# A nanobody on the surface of a Microbulbifer thioredoxin

The starting design was a 124-residue nanobody that sat against a thiol-disulfide isomerase/thioredoxin from Microbulbifer, mainly through its CDR2 and CDR3 loops. All structures and binding effects described here were computed, and none was measured. Residues are numbered sequentially along each chain, without an antibody numbering scheme.

Target sequence: MARESLTAILRVALLWLVAATSGCDSGTESLTDIDGNKIETDGRVLLVNYWAEWCAPCREEIPELNRFAREAEGVLVLGVNYDQLPAEATRKQIKKLGIEFPVLSADPAARWGQARPTVLPSTFVIGVDDRWRATLVGPQTEKSLHATVASLSAEGG

Starting nanobody: QVQLQQSGGGLVQAGGSLRLSCAASGRTSSIKVTGWFRQAPGKEREFVGGIYVSNDYTTYADSVRGRFTISRDDAKATVYLQMNSLKPEDTAVYYCATRIDGPGFDSPEDYDIWGQGTQVTVSS

Backbone model:
């Protein structure tokens, strides 16, 4: 009688400890690249570029995006394969197109309450607060991306 | 609805120039891309070039790159195709087309609304 009651109390206490250790962060999923690596966004502005191999304007902007990604501070450029191909096929396209920035494993649009872009290329601009700020429709240049990020710093300041 | 009205075209000697116009009316703010296509007799429509309304970015088929230029007048909702150094093989009916929605760029099926077509004939 007394030993069974003590066992019941310990089980209830363990359930409470498990519930208390459950994180409050269950609503935000991590971004992963096509190799399964976690993407550390770390308070940076995100530029999420949607591309496809068959999209000539997408291919034309890639050198501009690569230069921007190498040089910009506080900004992370991320690619999304519009066709949502398997990882192996996506890696082949990344190599062929010379993409130097990380490419995500899945379409992240829902994370920001956005539908997938309907015109390619398109680039989501995500603030440091992880909120969608704009969609840039059409190819971008290193210059236009610097101007875009500068305008966010002035606003978010 | 968007409607496209083409103008320009005609007969020109090789080495000459022409400018085609594509004037949009209706819900023109919904237009994302304007493309130019051409169709020679007995051939399928082929992409010539296109322009993004948002930032005036242009791109061209290899066969016309460096000779043709696309520009836009936002106030008139009009896109132009300036054709220089024309060759007999540029002879075709030229079409402008707009895309309101969709990811494609250089295929006729990527475009929603089409102009009526304008004949360009380049004599040798």
């Amino acid at each position: 009688m007394a030993r069974e009651s003590l066992t019941a109390i310990l089980r209830v206490a363990l359930l409470w400890l498990v519930a208390a250790t459950s994180g409050c962060d269950s609503g935000t999923e991590s971004l992963t690249d096509i190799d399964g690596n976690k993407i550390e966004t770390d308070g940076r502005v995100l530029l999420v570029n949607y591309w496809a191999e068959w999209c000539a304007p997408c291919r034309e902007e890639i050198p501009e995006l690569n230069r921007f990604a190498r040089e910009a501070e506080g900004v992370l450029v991320l690619g999304v394969n519009y066709d949502q191909l398997p990882a192996e096929a996506t890696r082949k396209q990344i190599k062929k197109l010379g993409i130097e920035f990380p490419v995500l494993s899945a379409d992240p649009a829902a994370r920001w309450g956005q539908a997938r872009p309907t015109v390619l290329p398109s680039t989501f601009v995500i603030g440091v607060d992880d909120r969608w700020r704009a969609t840039l429709v059409g190819p971008q240049t290193e210059k236009s991306l610097h101007a875009t990020v500068a305008s966010l710093s002035a606003e978010g300041g | 609805q968007v409607q496209l009205q083409q103008s320009g075209g005609g007969l020109v000697q090789a080495g000459g120039s022409l400018r085609l116009s594509c004037a949009a009316s209706g819900r023109t703010s919904s237009i994302k891309v304007t493309g130019w296509f051409r169709q020679a007799p007995g051939k399928e429509r082929e992409f010539v070039g296109g322009i993004y309304v948002s930032n005036d970015y242009t791109t061209y088929a290899d066969s016309v790159r460096g000779r043709f230029t696309i520009s836009r007048d936002d106030a008139k909702a009009t896109v132009y195709l300036q054709m220089n150094s024309l060759k007999p093989e540029d002879t075709a009916v030229y079409y402008c087309a707009t895309r309101i929605d969709g990811p494609g760029f250089d295929s006729p099926e990527d475009y929603d609304i089409w102009g009526q077509g304008t004949q360009v004939t380049v004599s040798s």

In CDR2, Tyr52 lay against the target's Pro57, Leu120, Pro121, Gly138 and Pro139. Ser54 and Asn55 hydrogen-bonded to the target backbone, while Tyr57 and Thr59 bonded to the target's Glu60. In CDR3, Asp101 and Gly102 held the target's Thr118, Pro103 rested on its Trp54, Tyr82 and Leu120, and Phe105 met its Pro57. Lys32 of CDR1 touched the target's Val119.

Each mutant was built on and compared with the best design so far, called the template.

## CDR2 along the target's strand and helix

Mutating serine 54 to glutamine was predicted to raise binding. Serine had touched the target's Val137 and hydrogen-bonded to its backbone. Glutamine kept both interactions, bonded to the backbone of Thr135 as well, and lay against Leu136. Its longer side chain probably helped by carrying an amide to more of the strand's exposed backbone. This mutant became the template.

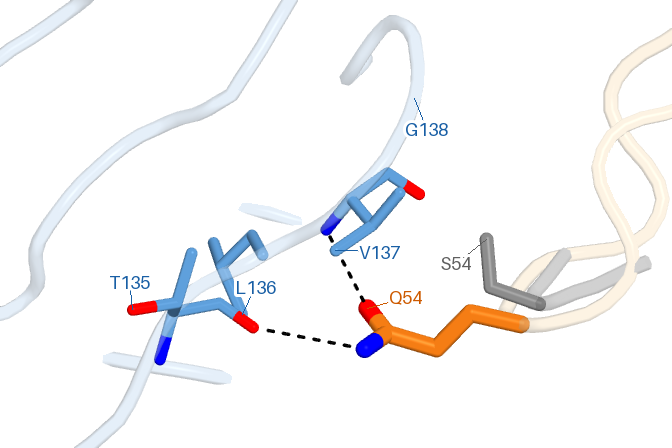
Serine 54 to glutamine beside target Thr135 to Gly138, with the old side chain gray, the new one orange and target residues blue. Dashes in these pictures mark polar contacts in a single prediction; the text goes by what most predictions agree on, which may be fewer bonds.

For the tyrosine 57 to phenylalanine mutant, computed binding stayed about the same. Removing the hydroxyl cost the hydrogen bond to the target's Glu60, but the ring still rested against Glu60 and Pro139. That bond apparently contributed little, as is common when water competes for the same partners. The template kept tyrosine.

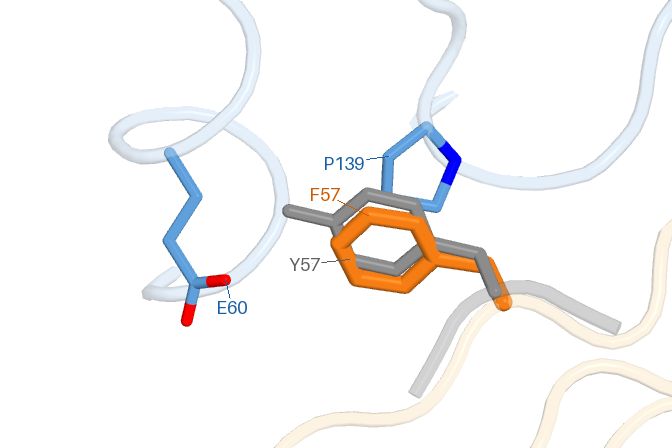
Tyrosine 57 to phenylalanine, with target Glu60 and Pro139.

Compared with the template, the binder carrying tyrosine 52 to proline showed a large loss of predicted affinity, and no reliable complex emerged. Tyrosine had spanned the target's Pro57, Leu120, Pro121 and Val137 to Pro139, and had hydrogen-bonded to the Leu120 backbone. Proline offers neither that reach nor a hydroxyl, and it may also have strained the loop.

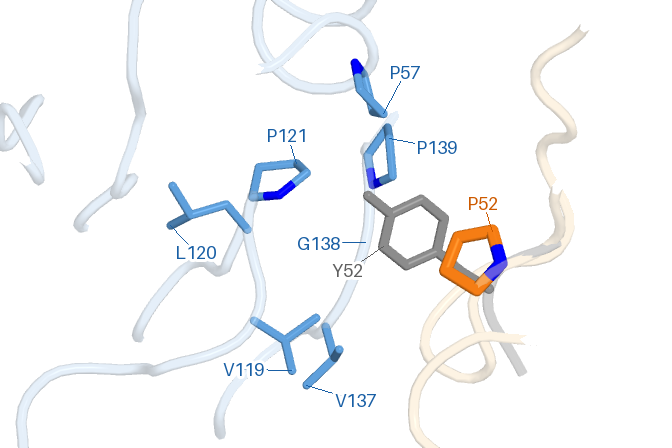
Tyrosine 52 to proline, overlaid on the template's pose, with target Pro57, Val119 to Pro121 and Val137 to Pro139.

## The contacts around Thr118 and Pro139

The aspartate 101 to glutamine mutant looked like a wash in the predictions. Aspartate had pressed against the target's Thr118 and hydrogen-bonded to it, whereas glutamine only grazed it. Elsewhere, the binder's Thr59 lost its bond to Glu60. Neither interaction seemed essential, and the template was retained.

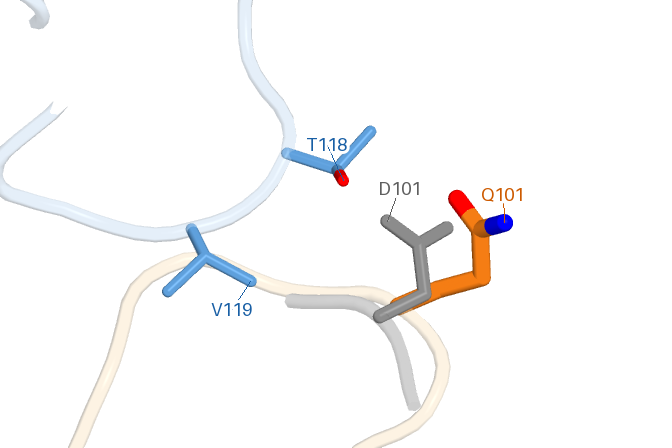
Aspartate 101 to glutamine, with target Thr118 and Val119.

Grafting tyrosine 57 to arginine onto the template sharply loosened its modelled grip. The contacts with the target's Glu60 and Pro139 gave way to an uncertain placement of the whole binder. Arginine might have been expected to pair with the glutamate, so the contacts did not explain this result. A nearby opposite charge was no guarantee of a useful salt bridge.

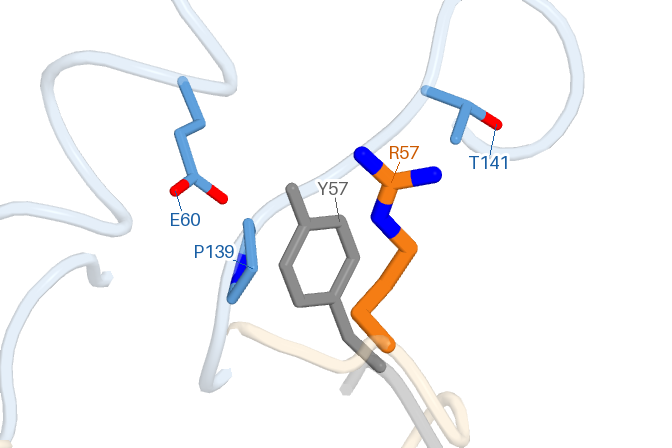
Tyrosine 57 to arginine, with target Glu60, Pro139 and Thr141.

Changing tyrosine 52 to leucine was predicted to lower binding greatly, and left the binder without a dependable pose. Leucine is hydrophobic, but it is shorter than tyrosine and cannot hydrogen-bond to the target's Leu120 backbone. This proline-rich patch seemed to require more than a nonpolar side chain.

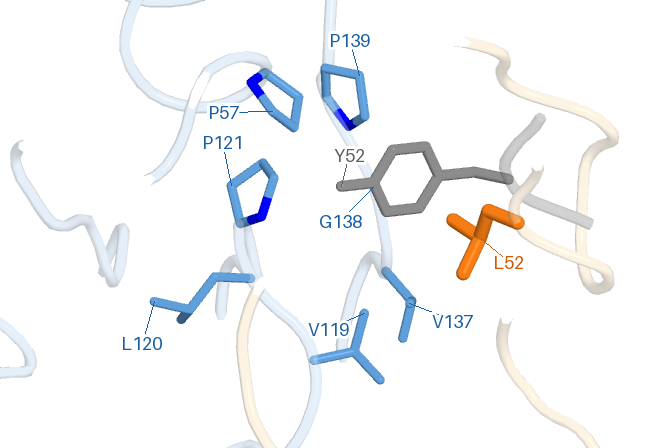
Tyrosine 52 to leucine, with target Pro57, Val119 to Pro121 and Val137 to Pro139.

With aspartate 101 changed to asparagine, predicted binding persisted essentially unchanged. Asparagine preserved the hydrogen bond to the target's Thr118, though not the close packing. Together with the glutamine mutant, this suggested that the position did not need a negative charge. Aspartate stayed in the template.

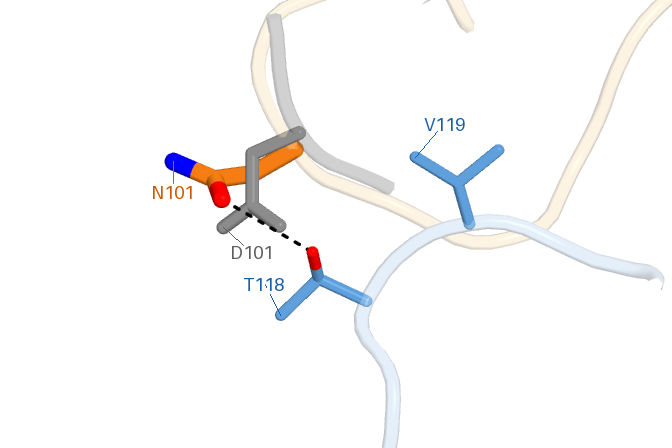
Aspartate 101 to asparagine, with target Thr118 and Val119.

Relative to the template, the tyrosine 57 to alanine mutant showed no real change in computed affinity. Alanine still touched the target's Pro139 but gave up the bond to Glu60. Meanwhile, the binder's Arg65 formed a salt bridge with Glu60, and its Thr59 settled against the target's Pro57. These contacts may have compensated for the missing ring. The mutation was not carried forward.

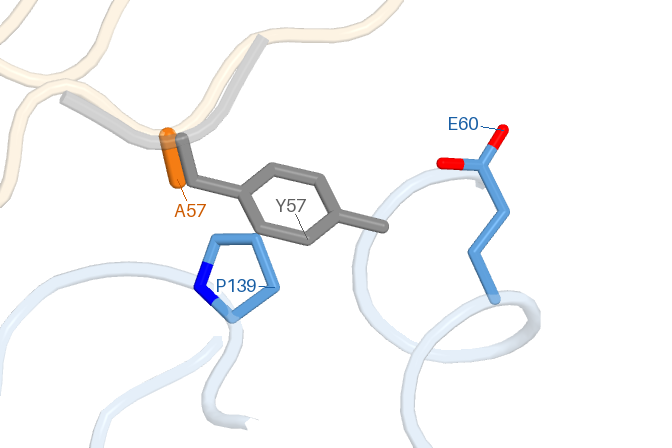
Tyrosine 57 to alanine, with target Glu60 and Pro139.

## CDR2 from positions 52 to 59

The mutant combining glutamine 54 to tryptophan with tyrosine 57 to leucine looked like a long step backward in the predictions, with no trustworthy pose. Tryptophan removed the amide that had bonded to the target's strand, and leucine replaced the ring at Glu60 and Pro139. Because position 57 had tolerated phenylalanine and alanine, the bulky tryptophan was a plausible cause. However, position 57 had not tolerated arginine, and neither new mutation was tested alone.

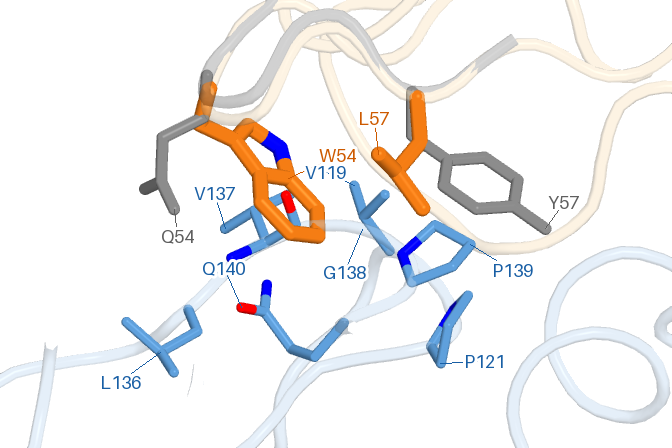
Glutamine 54 to tryptophan and tyrosine 57 to leucine, overlaid on the template's pose, with target Val119, Pro121 and Leu136 to Gln140.

Adding tyrosine 57 to phenylalanine together with threonine 59 to methionine improved the modelled grip. Both positions gave up hydrogen bonds to the target's Glu60. Phenylalanine lay against Glu60 and Pro139, while methionine reached Ala56 and Pro57 on the target's helix. Since phenylalanine alone had been neutral, the gain probably came from methionine covering this nonpolar surface, although it might have depended on the pairing. Both mutations entered the template.

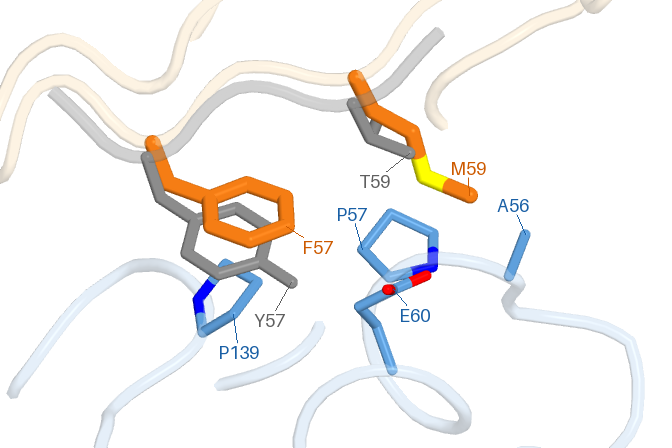
Tyrosine 57 to phenylalanine and threonine 59 to methionine, with target Ala56, Pro57, Glu60 and Pro139.

Introducing asparagine 55 to isoleucine along with aspartate 101 to asparagine was predicted to weaken binding severely, and the binder could no longer be placed with confidence. Asn101 had been harmless in the previous template, which pointed toward position 55. There, asparagine had hydrogen-bonded to the backbone of the target's Pro139. Isoleucine's side chain cannot make that bond, and its branching may have suited the loop poorly.

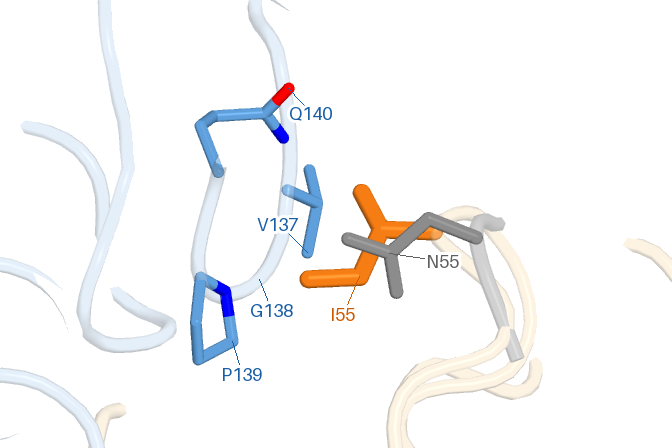
Asparagine 55 to isoleucine, overlaid on the template's pose, with target Val137 to Gln140.

For the tyrosine 52 to isoleucine mutant, computed binding deteriorated greatly, again without a credible pose. Like leucine and proline, isoleucine lacked both the flat aromatic face that had covered the target's prolines and the hydroxyl that had reached Leu120. These mutants could not show which feature mattered more.

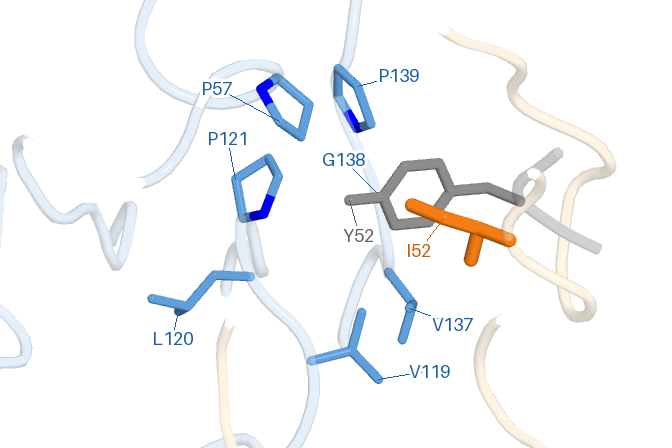
Tyrosine 52 to isoleucine, with target Pro57, Val119 to Pro121 and Val137 to Pro139.

## CDR3 and the loop from Thr118 to Pro121

Against the template, the binder carrying arginine 99 to leucine showed a gain in predicted affinity. Arginine had made no persistent contact with the target, whereas leucine nestled against its Val119. The binder's Met59 also came into contact with Glu60. A compact hydrocarbon side chain probably suited the valine better than a long, charged one. This mutant became the template.

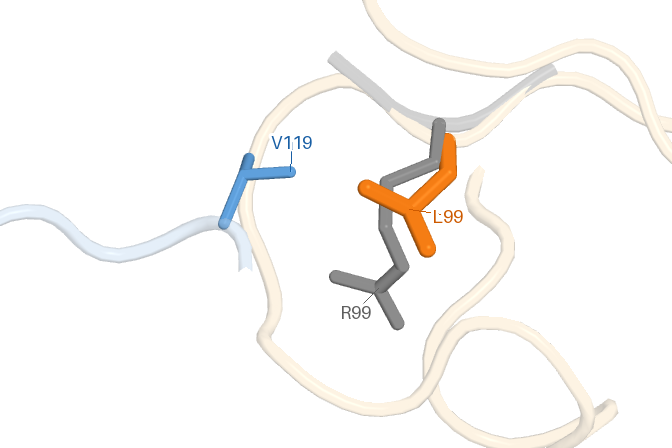
Arginine 99 to leucine, with target Val119.

The mutant pairing tyrosine 52 to leucine with aspartate 106 to glutamine looked like a major setback in the predictions, and its position on the target was unresolved. Asp106 had made no lasting target contact. Leu52 alone had already produced this outcome, so losing the tyrosine was a sufficient explanation, and the effect of Gln106 remained unknown.

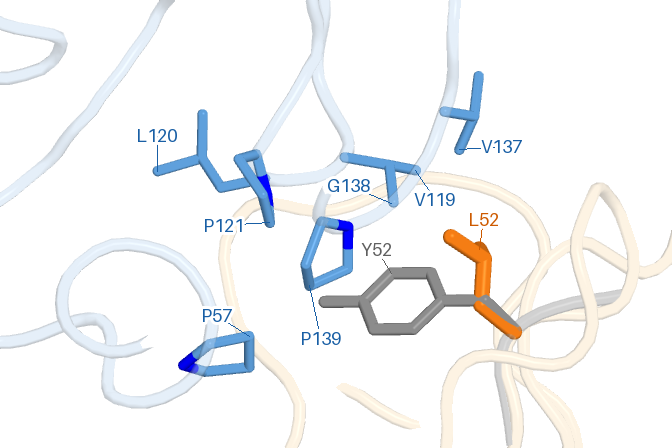
Tyrosine 52 to leucine, overlaid on the template's pose, with target Pro57, Val119 to Pro121 and Val137 to Pro139.

Placing tyrosine 52 to tryptophan and glycine 104 to alanine on the template loosened its predicted grip. Tryptophan still covered the target's Pro57 and Val137 to Pro139, but lost both the packing and the hydrogen bond at Leu120. Alanine leaned on the target's Trp54, which glycine had only brushed, and the binder's Lys32 gained contact with Val137. However, Leu99 left Val119, and Gly102 lost its backbone bond to Thr118. An aromatic ring may have preserved the pose, but the loss could not be assigned to either mutation alone.

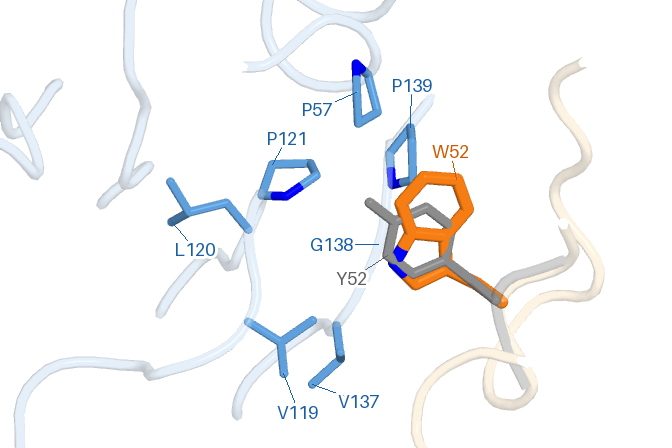
Tyrosine 52 to tryptophan, with target Pro57, Val119 to Pro121 and Val137 to Pro139.

## The interface as a whole

The best design carried Gln54, Phe57, Met59 and Leu99. It had a confidently modelled interface and was predicted to bind far better than the starting nanobody.

Final nanobody: QVQLQQSGGGLVQAGGSLRLSCAASGRTSSIKVTGWFRQAPGKEREFVGGIYVQNDFTMYADSVRGRFTISRDDAKATVYLQMNSLKPEDTAVYYCATLIDGPGFDSPEDYDIWGQGTQVTVSS

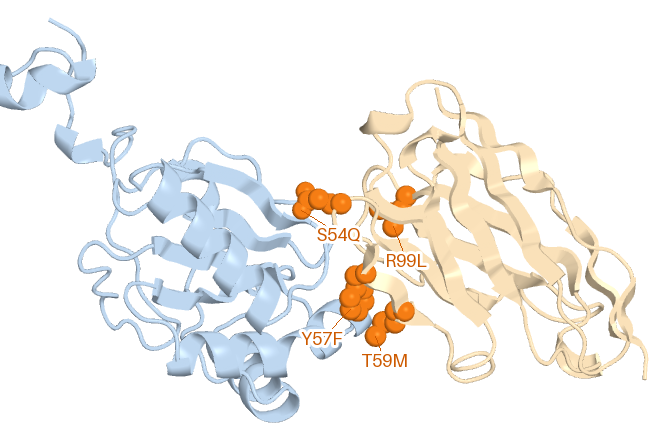
The final complex, with the target pale blue, the binder pale orange and side chains that differ from the start as orange spheres.

The predictions favored tyrosine at binder position 52, with its ring on the target's proline-rich patch and its hydroxyl at the Leu120 backbone. Beside it, they favored amides that bonded to target backbone: Gln54 along Thr135 to Val137, and Asn55 at Pro139. They also favored nonpolar side chains on nonpolar surfaces, with Met59, accompanied by Phe57, on the helix and Leu99 on Val119.

Binder positions 57 and 101 were more permissive, and hydrogen bonds to the target's Glu60 appeared dispensable. Lys32, Gly102, Pro103 and Phe105 kept their contacts in the best design but were never mutated. The predictions argued against aliphatic residues at 52 and arginine at 57. Less certainly, since these came in pairs of mutations, they argued against tryptophan at 52 or 54 and isoleucine at 55.